# Reading an antibody interface with an Aspergillus inhibitor I9 protein

The target is an inhibitor I9 domain-containing protein from Aspergillus, and the sequence used may be just one domain of it. Its binding site combines strands with neighbouring loops.

Target: MKSLPTLFLGCLSLSFANPIVVTYPKDTPPSVLENAMKSVIDAGGRITHRFQLINGFSADAPESAVQQISVQSAKYNPTIENDLPVSIQ

Starting antibody Fv: VH: QVQLEQSGAEVKKPGSSVKVSCKASGPIRGLTFFSWVRQAPGQGLEWMGRILPNLGVTNYAQKFQGRVTFTADKSTATSYMELRSLKSEDTAVYYCARSPGILPYEGMDVWGLGTTVTVSS VL: DIVMTQSPLSLPVIPGEPASISCRSSQSLVPILGHSTLDWYLQKPGQSPQLLIYLVSKRFSGVPDRFSGSGSGTDFTLTISRVEAEDVGVYYCLQDDIDSPATFGGGTKLEIK

A model of the two together, with the target as the first chain:
């Protein structure tokens, strides 16, 4: 039984960040948005655009950040979109 | 498949208001948003504004700021456009259009058939 | 508001020939998620507008591959590689960054010679 190359295992950690958009209703406290962006950064993602009129941001984020945003801001009704193919036809 | 059903034609006097409805055939999901576009006789398309119902955000063209109000009723999947202080220049066909979201963006992929509003004394 | 200027205003073409429609913005269009939100719509006679191209160059579902879009910054082009009779109507560009007011170009009427 042969071990897998270390290089193969080391390549997985950041390849799972996906483009997302996170938005909140217009009356949501600013700290909720700031905490959501911090969760992305703390999880090793990055903020790609901060909207001006829309209360939200876009990011490259790992699933752990998405789950944390969903839990910590659930009472504020966030909407999370992702850039995944709908179907391959 | 989403379809947009608009309310019927209106004849209005100057100074009055009109409210046009736009009912989507399915529920308003995620960041789906609605735009209102008008076309005066023999003229081009004029963007009036958009509403993102689940965010409570509206965005109006400067020309209409202060005269127009968009609302939405998520329980009936219906968007509304109200234009106040009507003038003869407001005679036009008023279209509603749907965009499925911000990510992925696909523009206004579904359009209503339009609602003719005639403003005459 | 950003001003969108289309040219030409009227475009008579011979069936089977190519056509190009230009759209210029008064300022550089800000990309959202790596793409400028510049769209193209066709309004056939007596019909509602229909989406042709979104995000500068992406064809909407069901749009023939003879339609293509290109451009960046302030200059955008819709190209029809071989015009057909069903392509007649008025073409509009739209800039829309979702976060600010959108604007249409003035329109280009495509006609068969």
């Amino acid at each position: 039984m042969k071990s897998l190359p270390t290089l193969f295992l080391g390549c997985l950690s950041l390849s799972f960040a996906n483009p997302i958009v996170v938005t909140y209703p217009k009356d949501t406290p600013p700290s909720v948005l700031e905490n959501a962006m911090k969760s992305v950064i703390d999880a090793g993602g990055r903020i790609t655009h901060r909207f001006q009129l829309i209360n939200g941001f876009s990011a490259d984020a790992p699933e752990s950040a998405v789950q944390q945003i969903s839990v910590q801001s659930a009472k504020y009704n966030p909407t999370i979109e992702n850039d995944l193919p709908v179907s391959i036809q | 498949q989403v379809q947009l059903e608009q309310s019927g034609a209106e004849v209005k006097k100057p100074g009055s208001s009109v409210k046009v409805s736009c009912k989507a055939s399915g529920p308003i999901r995620g960041l789906t948003f609605f735009s209102w576009v008008r076309q005066a006789p023999g003229q081009g398309l004029e963007w009036m504004g958009r509403i993102l119902p689940n965010l409570g955000v509206t965005n109006y063209a400067q020309k209409f700021q202060g005269r127009v109000t968009f609302t939405a009723d998520k329980s009936t999947a219906t968007s509304y456009m109200e234009l106040r202080s009507l003038k003869s220049e407001d005679t036009a066909v008023y279209y509603c259009a749907r965009s499925p979201g911000i990510l992925p963006y696909e523009g206004m992929d579904v359009w209503g058939l339009g609602t003719t509003v005639t403003v005459s004394s | 508001d950003i001003v969108m200027t289309q040219s030409p205003l009227s475009l008579p073409v011979i069936p089977g020939e190519p056509a190009s429609i230009s759209c210029r913005s008064s300022q550089s269009l800000v990309p959202i998620l790596g793409h400028s939100t510049l769209d193209w719509y066709l309004q056939k006679p007596g019909q509602s507008p229909q989406l042709l191209i979104y995000l500068v160059s992406k064809r909407f579902s069901g749009v023939p591959d003879r339609f293509s879009g290109s451009g960046s910054g302030t200059d955008f082009t819709l190209t029809i590689s071989r015009v057909e009779a069903e392509d007649v109507g008025v073409y509009y560009c739209l800039q829309d960054d979702i976060d600010s007011p959108a604007t249409f170009g003035g329109g280009t009427k495509l006609e068969i010679k």

Numbering runs sequentially along each chain. All structures and binding effects here are computed, and none is measured.

On the target's strands, heavy Leu31 rests against Thr23, Thr79 and Glu81, while heavy Ile102 and Leu103 cover Val21 and hydrogen-bond through their backbones to Glu81. Among the target's loops, heavy Leu55 pairs backbones with Lys26, and light Asp99 hydrogen-bonds to the backbone from Gln52 to Ile54. Each step modifies the best design so far and is compared with it.

## 1. Heavy Gly56→Asp

What happens when a CDR-H2 glycine becomes acidic? Predicted affinity is about the same, and the starting design stays. Like glycine, aspartate only grazes target Lys26, despite their opposite charges. Heavy Leu52 gains contact with target Ile54 while heavy Leu55 loses its backbone bond to target Lys26, changes that may offset each other.

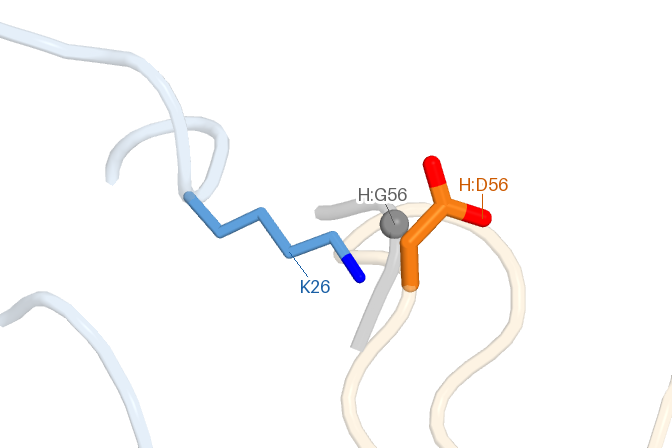
Heavy Gly56→Asp, with the old residue in gray, the new in orange and target Lys26 in blue. Each close-up shows one of several predicted models, with close polar atoms joined by dashes; only those that persist from model to model count as bonds in the text.

## 2. Heavy Leu31→Tyr

How does an aromatic ring fare in CDR-H1? The variant is a poorer predicted binder and is dropped. Tyrosine keeps leucine's contacts, reaches target Val21 and adds hydrogen bonds with target Thr23, Thr79 and Glu81. Heavy Leu55 loses its backbone bond, but step 1 tolerated that, so the contacts leave this result unexplained.

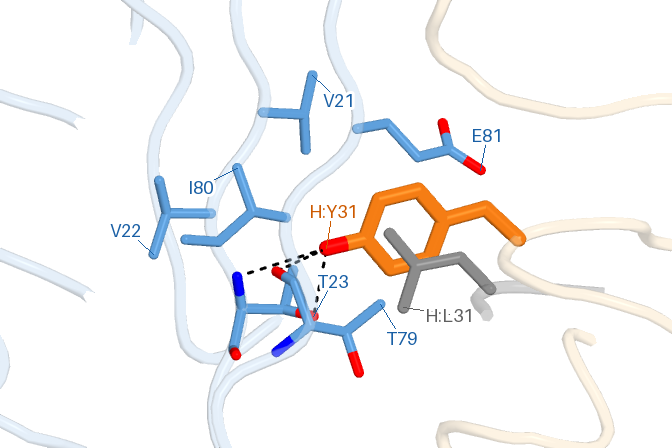
Heavy Leu31→Tyr with target Val21, Thr23, Thr79 and Glu81.

## 3. Heavy Pro100→Gln

What if a CDR-H3 proline gives way to glutamine? The predicted effect is positive, and the mutation is kept. Proline only brushes target Glu81, and glutamine makes no lasting target contact. The gain may be indirect: removing proline's ring frees the backbone and could help the loop settle.

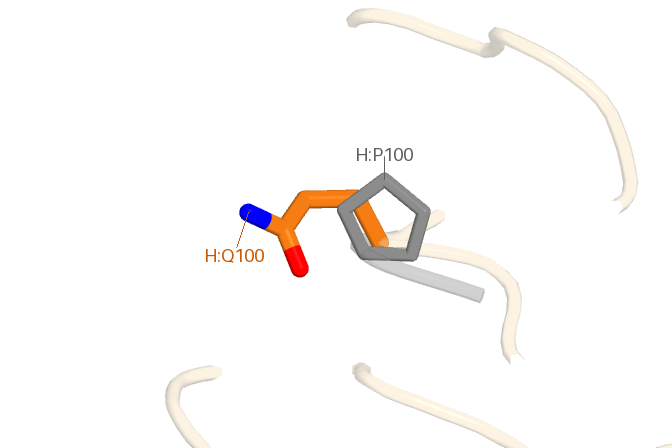
Heavy Pro100→Gln, with no target residue near enough to draw.

## 4. Heavy Ile102→Lys

What does a positive charge do further along CDR-H3? Predicted affinity is far lower, so isoleucine stays. Isoleucine lies against target Val21, with its backbone bonded to target Glu81. The lysine variant has no reliable binding arrangement to inspect, but burying a charge against a nonpolar surface is a plausible cost.

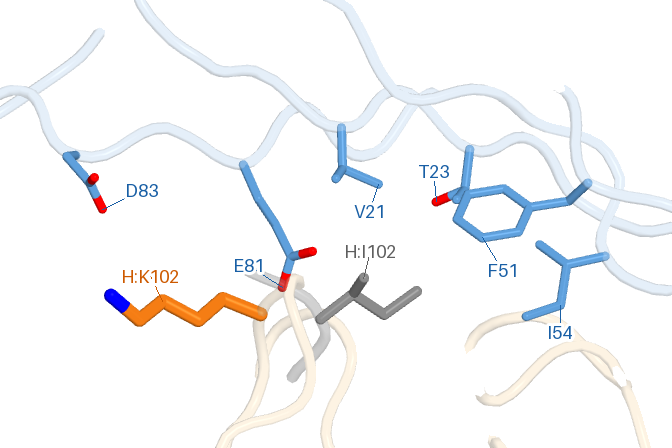
Heavy Ile102→Lys, overlaid on the earlier pose, with target Val21, Phe51, Ile54 and Glu81.

## 5. Heavy Ile102→Gln

And an uncharged, polar side chain there? This is a far poorer predicted binder and is discarded. Again the complex cannot be placed with confidence. Charge alone cannot explain both results, which suggests that the surface around target Val21 needs a hydrophobic partner.

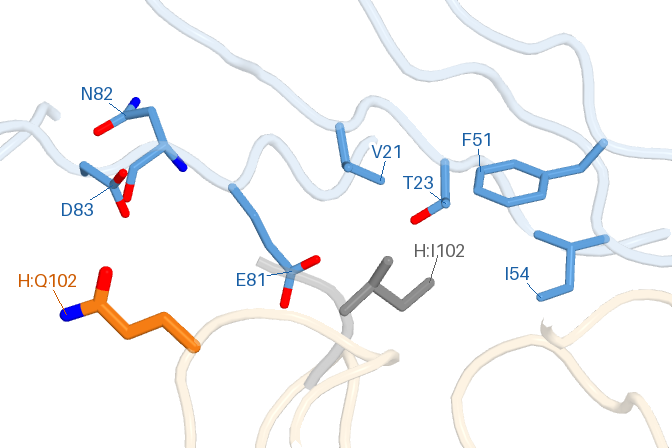
Heavy Ile102→Gln, overlaid on the earlier pose, with target Val21, Phe51, Ile54 and Glu81.

## 6. Heavy Leu52→Asn

How does a polar replacement fare in CDR-H2? The predicted effect is neutral, and leucine remains. Its faint contact with target Ile54 disappears with asparagine, while heavy Phe33 comes to rest against that residue, perhaps compensating.

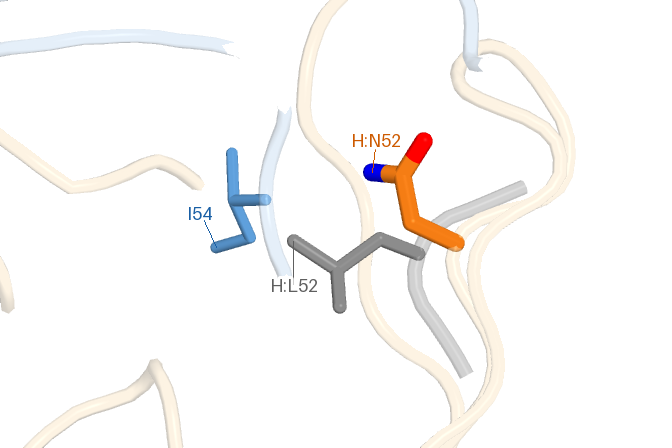
Heavy Leu52→Asn beside target Ile54.

## 7. Heavy Leu52→Ile + heavy Val57→Ile + heavy Ile102→Gln + light Asp99→Gly

What follows from changing CDR-H2, CDR-H3 and CDR-L3 together? The predicted effect is strongly negative, and nothing is kept. Beforehand, heavy Val57 touches target Leu53, and light Asp99 hydrogen-bonds along the same target loop, using a side chain that glycine lacks. The new contacts are too uncertain to read. Heavy Ile102→Gln was very damaging alone and could explain the drop, so its companions cannot be judged.

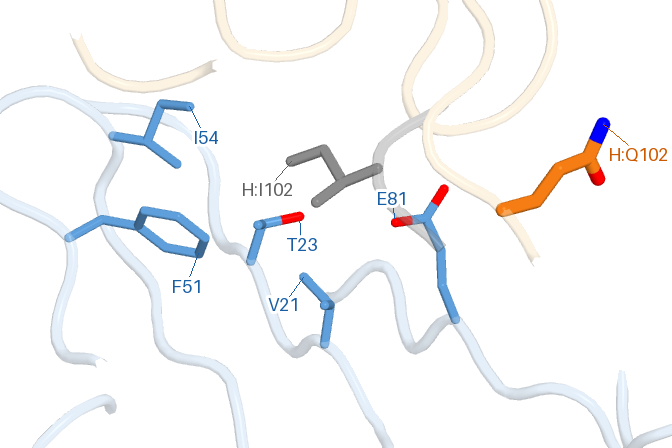
Heavy Ile102→Gln, overlaid on the earlier pose, with target Val21, Thr23, Phe51, Ile54 and Glu81.

## 8. Heavy Gly101→Asp + heavy Ile102→Pro + light Ile32→Leu + light Ile98→Leu

What about pairing CDR-H3 mutations with leucines in CDR-L1 and CDR-L3? Predicted affinity is much lower, and the set is dropped. No dependable complex emerges. Proline lacks a backbone NH, so it could break the bond from heavy position 102 to target Glu81, while heavy Asp101 might repel that glutamate. Neither idea is tested separately.

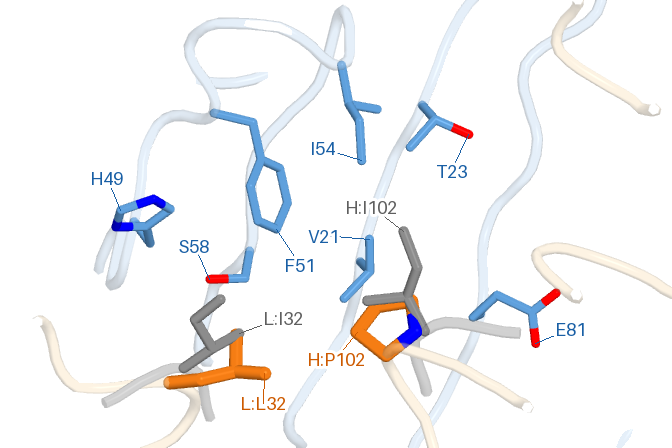
Heavy Ile102→Pro + light Ile32→Leu with target Val21, His49, Phe51 and Glu81.

## 9. Heavy Pro104→Ser

What does serine do in place of the other CDR-H3 proline? It gives a better predicted binder, now the best design so far. Where proline merely skims target Asp83, serine hydrogen-bonds to target Glu81 through both backbone and side chain. Its NH and hydroxyl suit a carboxylate, which probably explains the gain. Heavy Leu52 also settles against target Ile54, and heavy Ile102 against target Phe51.

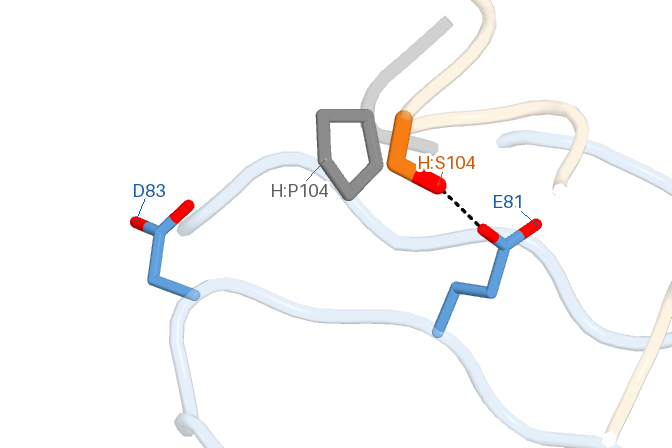
Heavy Pro104→Ser with target Glu81 and Asp83.

## 10. Heavy Phe33→Ile + heavy Asn54→Gln + heavy Gly56→Asp + heavy Val57→Thr

How do these CDR-H1 and CDR-H2 mutations combine? Predicted affinity is higher, and all four are carried forward. Heavy position 57 switches from target Leu53 to Ile54. Heavy Ile33 has no stable contact, while heavy Gln54 and Asp56 stay at the fringe, near target Pro25.

Elsewhere, heavy Asn59 gains a hydrogen bond to the backbone of target Leu53, heavy Leu55 meets target Tyr24, and light Ile98 meets target Phe51. Light Asp99 gives up its packing against target Leu53 and its bond to target Ile54. The antibody may fit these loops better overall, but no single mutation can take the credit.

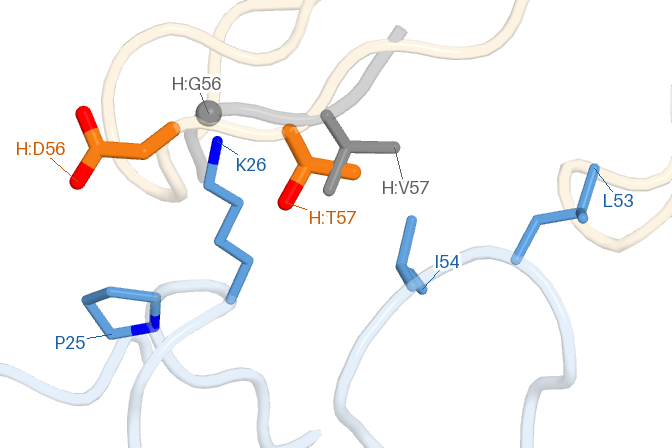
Heavy Val57→Thr + heavy Gly56→Asp with target Pro25, Lys26, Leu53 and Ile54.

## 11. Heavy Pro53→Leu + heavy Glu106→Lys + light Val30→Pro + light Ile32→Leu

What comes of altering CDR-H2, CDR-H3 and CDR-L1 at once? Predicted affinity hardly moves, and the set is left behind. Only light position 32 touches the target, trading contact with His49 for a glancing one with Phe51. Heavy Asp56 gains a salt bridge to target Lys26, and light Asp99 exchanges its bond to target His49 for one to the Ile54 backbone. Heavy Asn59 and light Ile98 lose their gains from step 10, so the changes may cancel.

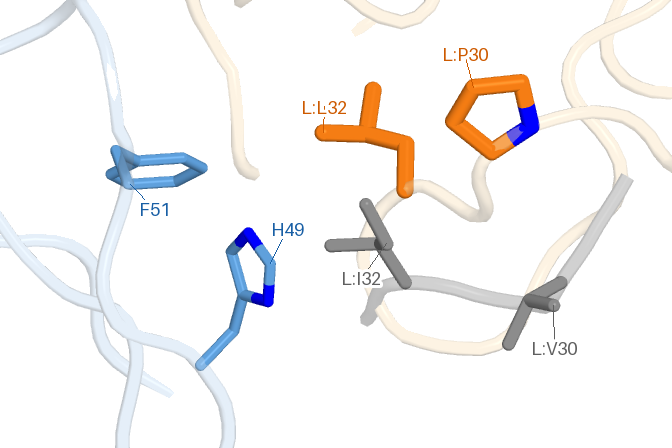
Light Ile32→Leu + light Val30→Pro with target His49 and Phe51.

## 12. Light Ile32→Leu

What does that CDR-L1 leucine do alone? The variant is a comparable predicted binder, so isoleucine stays. Leucine leaves target His49 and only grazes target Ser58, suggesting that isoleucine's contact with the histidine contributes little.

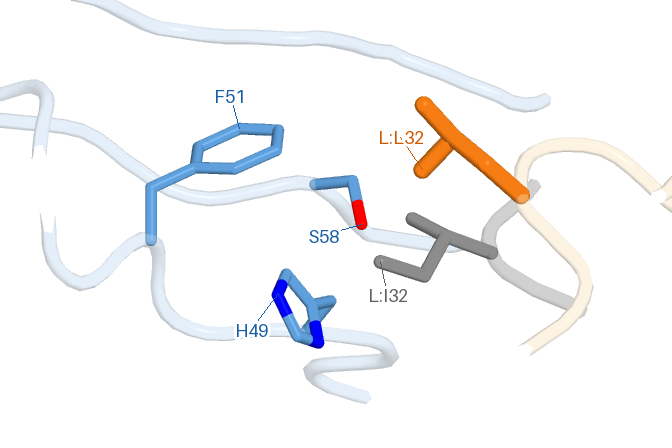
Light Ile32→Leu with target His49, Phe51 and Ser58.

## 13. Light Ser61→Trp

How does a bulky ring fare in CDR-L2? The predicted effect is negligible, and serine is retained. Neither residue holds a contact with the target, so tryptophan probably has no target surface to bury itself against.

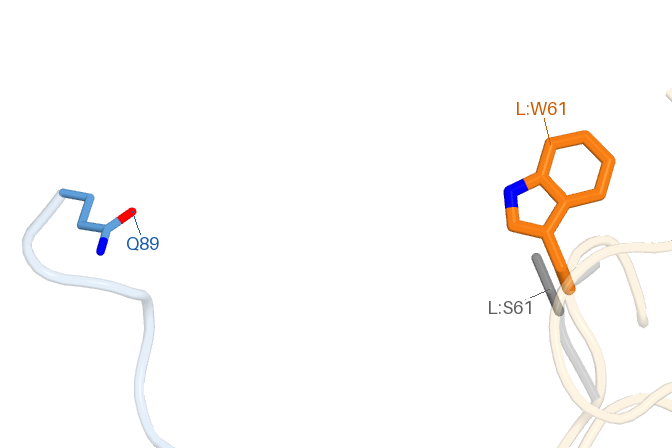
Light Ser61→Trp with target Gln89.

## 14. Heavy Ile102→Val

What if the CDR-H3 isoleucine is shortened by one carbon? Predicted affinity is essentially unchanged, and the mutation is not adopted. Valine preserves the contacts with target Val21 and Phe51 and the backbone bond to target Glu81. Set beside lysine and glutamine, it suggests that a branched, nonpolar character matters more than exact length.

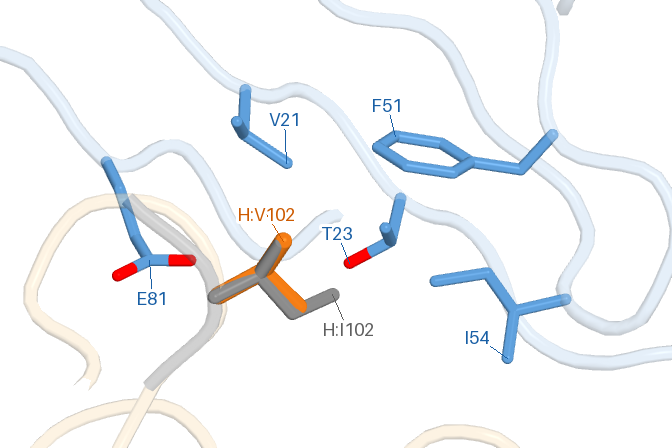
Heavy Ile102→Val with target Val21, Phe51 and Glu81.

## 15. Light Ser61→Arg

What would a positive charge do in CDR-L2? The predicted effect is neutral, and serine stays. Arginine finds no steady partner on the target, just as serine and tryptophan find none. This position appears to lie outside the working interface.

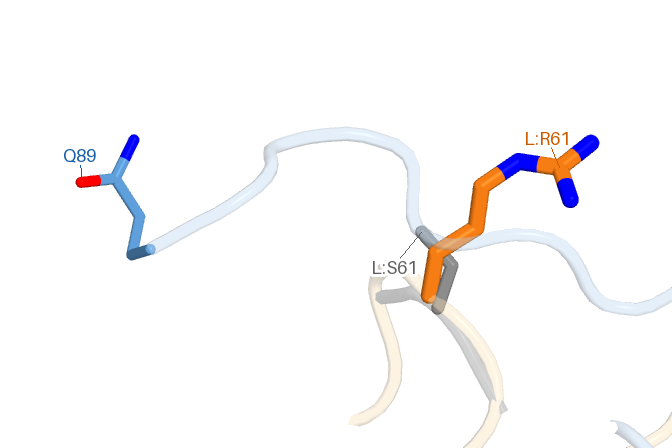
Light Ser61→Arg with target Gln89.

## 16. Heavy Arg50→Leu

What happens when CDR-H2 loses a positive charge? The result is a similar predicted binder, and arginine is kept. Its slight contact with target Leu53 vanishes with leucine. Light Asp99 recovers its hold on target Leu53 and Ile54, but heavy Asn59 loses its hydrogen bond, and light Ile32 and Ile98 lose their packing against target His49 and Phe51, respectively. These shifts seem to balance.

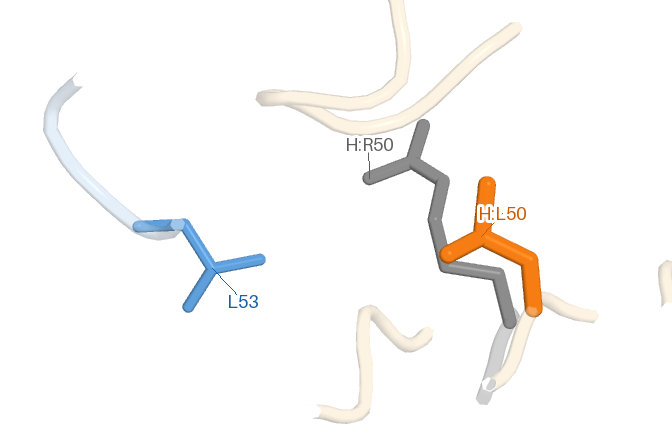
Heavy Arg50→Leu beside target Leu53.

## The resulting design

The overall best is the design from step 10, a far better predicted binder than the start, with a confidently modelled interface. Its mutations are all in the heavy chain: Phe33→Ile + Asn54→Gln + Gly56→Asp + Val57→Thr + Pro100→Gln + Pro104→Ser.

Final sequences: VH: QVQLEQSGAEVKKPGSSVKVSCKASGPIRGLTIFSWVRQAPGQGLEWMGRILPQLDTTNYAQKFQGRVTFTADKSTATSYMELRSLKSEDTAVYYCARSQGILSYEGMDVWGLGTTVTVSS VL: DIVMTQSPLSLPVIPGEPASISCRSSQSLVPILGHSTLDWYLQKPGQSPQLLIYLVSKRFSGVPDRFSGSGSGTDFTLTISRVEAEDVGVYYCLQDDIDSPATFGGGTKLEIK

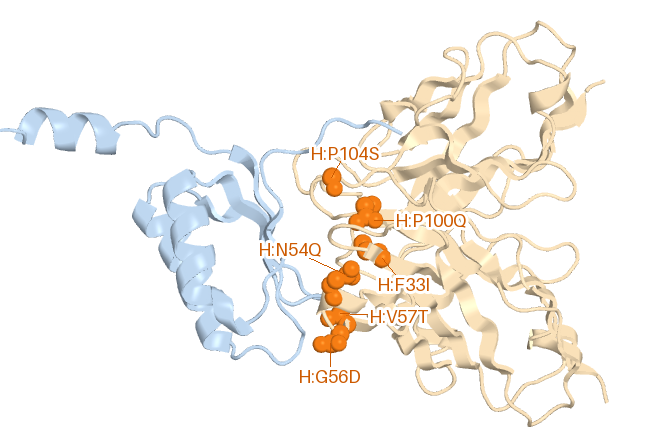
The whole final complex, with the target in pale blue, the binder in pale orange and side chains that differ from the start as orange spheres.

## What this target wants from a binder

The predictions favor a CDR-H3 that combines hydrophobic packing with hydrogen bonds to target Glu81. Heavy position 102 suits isoleucine or valine, lying against target Val21 and Phe51. Heavy Ser104 offers the glutamate both backbone and hydroxyl, and glutamine is preferred to proline at heavy position 100. Heavy Leu103 covers target Pro19 to Val21, though it was never varied.

At the target's loops, the favored design has heavy Leu55 pairing backbones with Lys26, heavy Leu52 and Thr57 against Ile54, and heavy Asn59 and light Asp99 offering polar side chains to the backbone around Leu53. These roles rest mainly on modelled contacts and combined mutations, and heavy position 52 also tolerated asparagine.

The predictions argue against lysine or glutamine at heavy position 102, possibly proline there too, and tyrosine at heavy position 31, despite its added hydrogen bonds. They show little to gain from the replacements tried at heavy position 50 or light positions 32 and 61.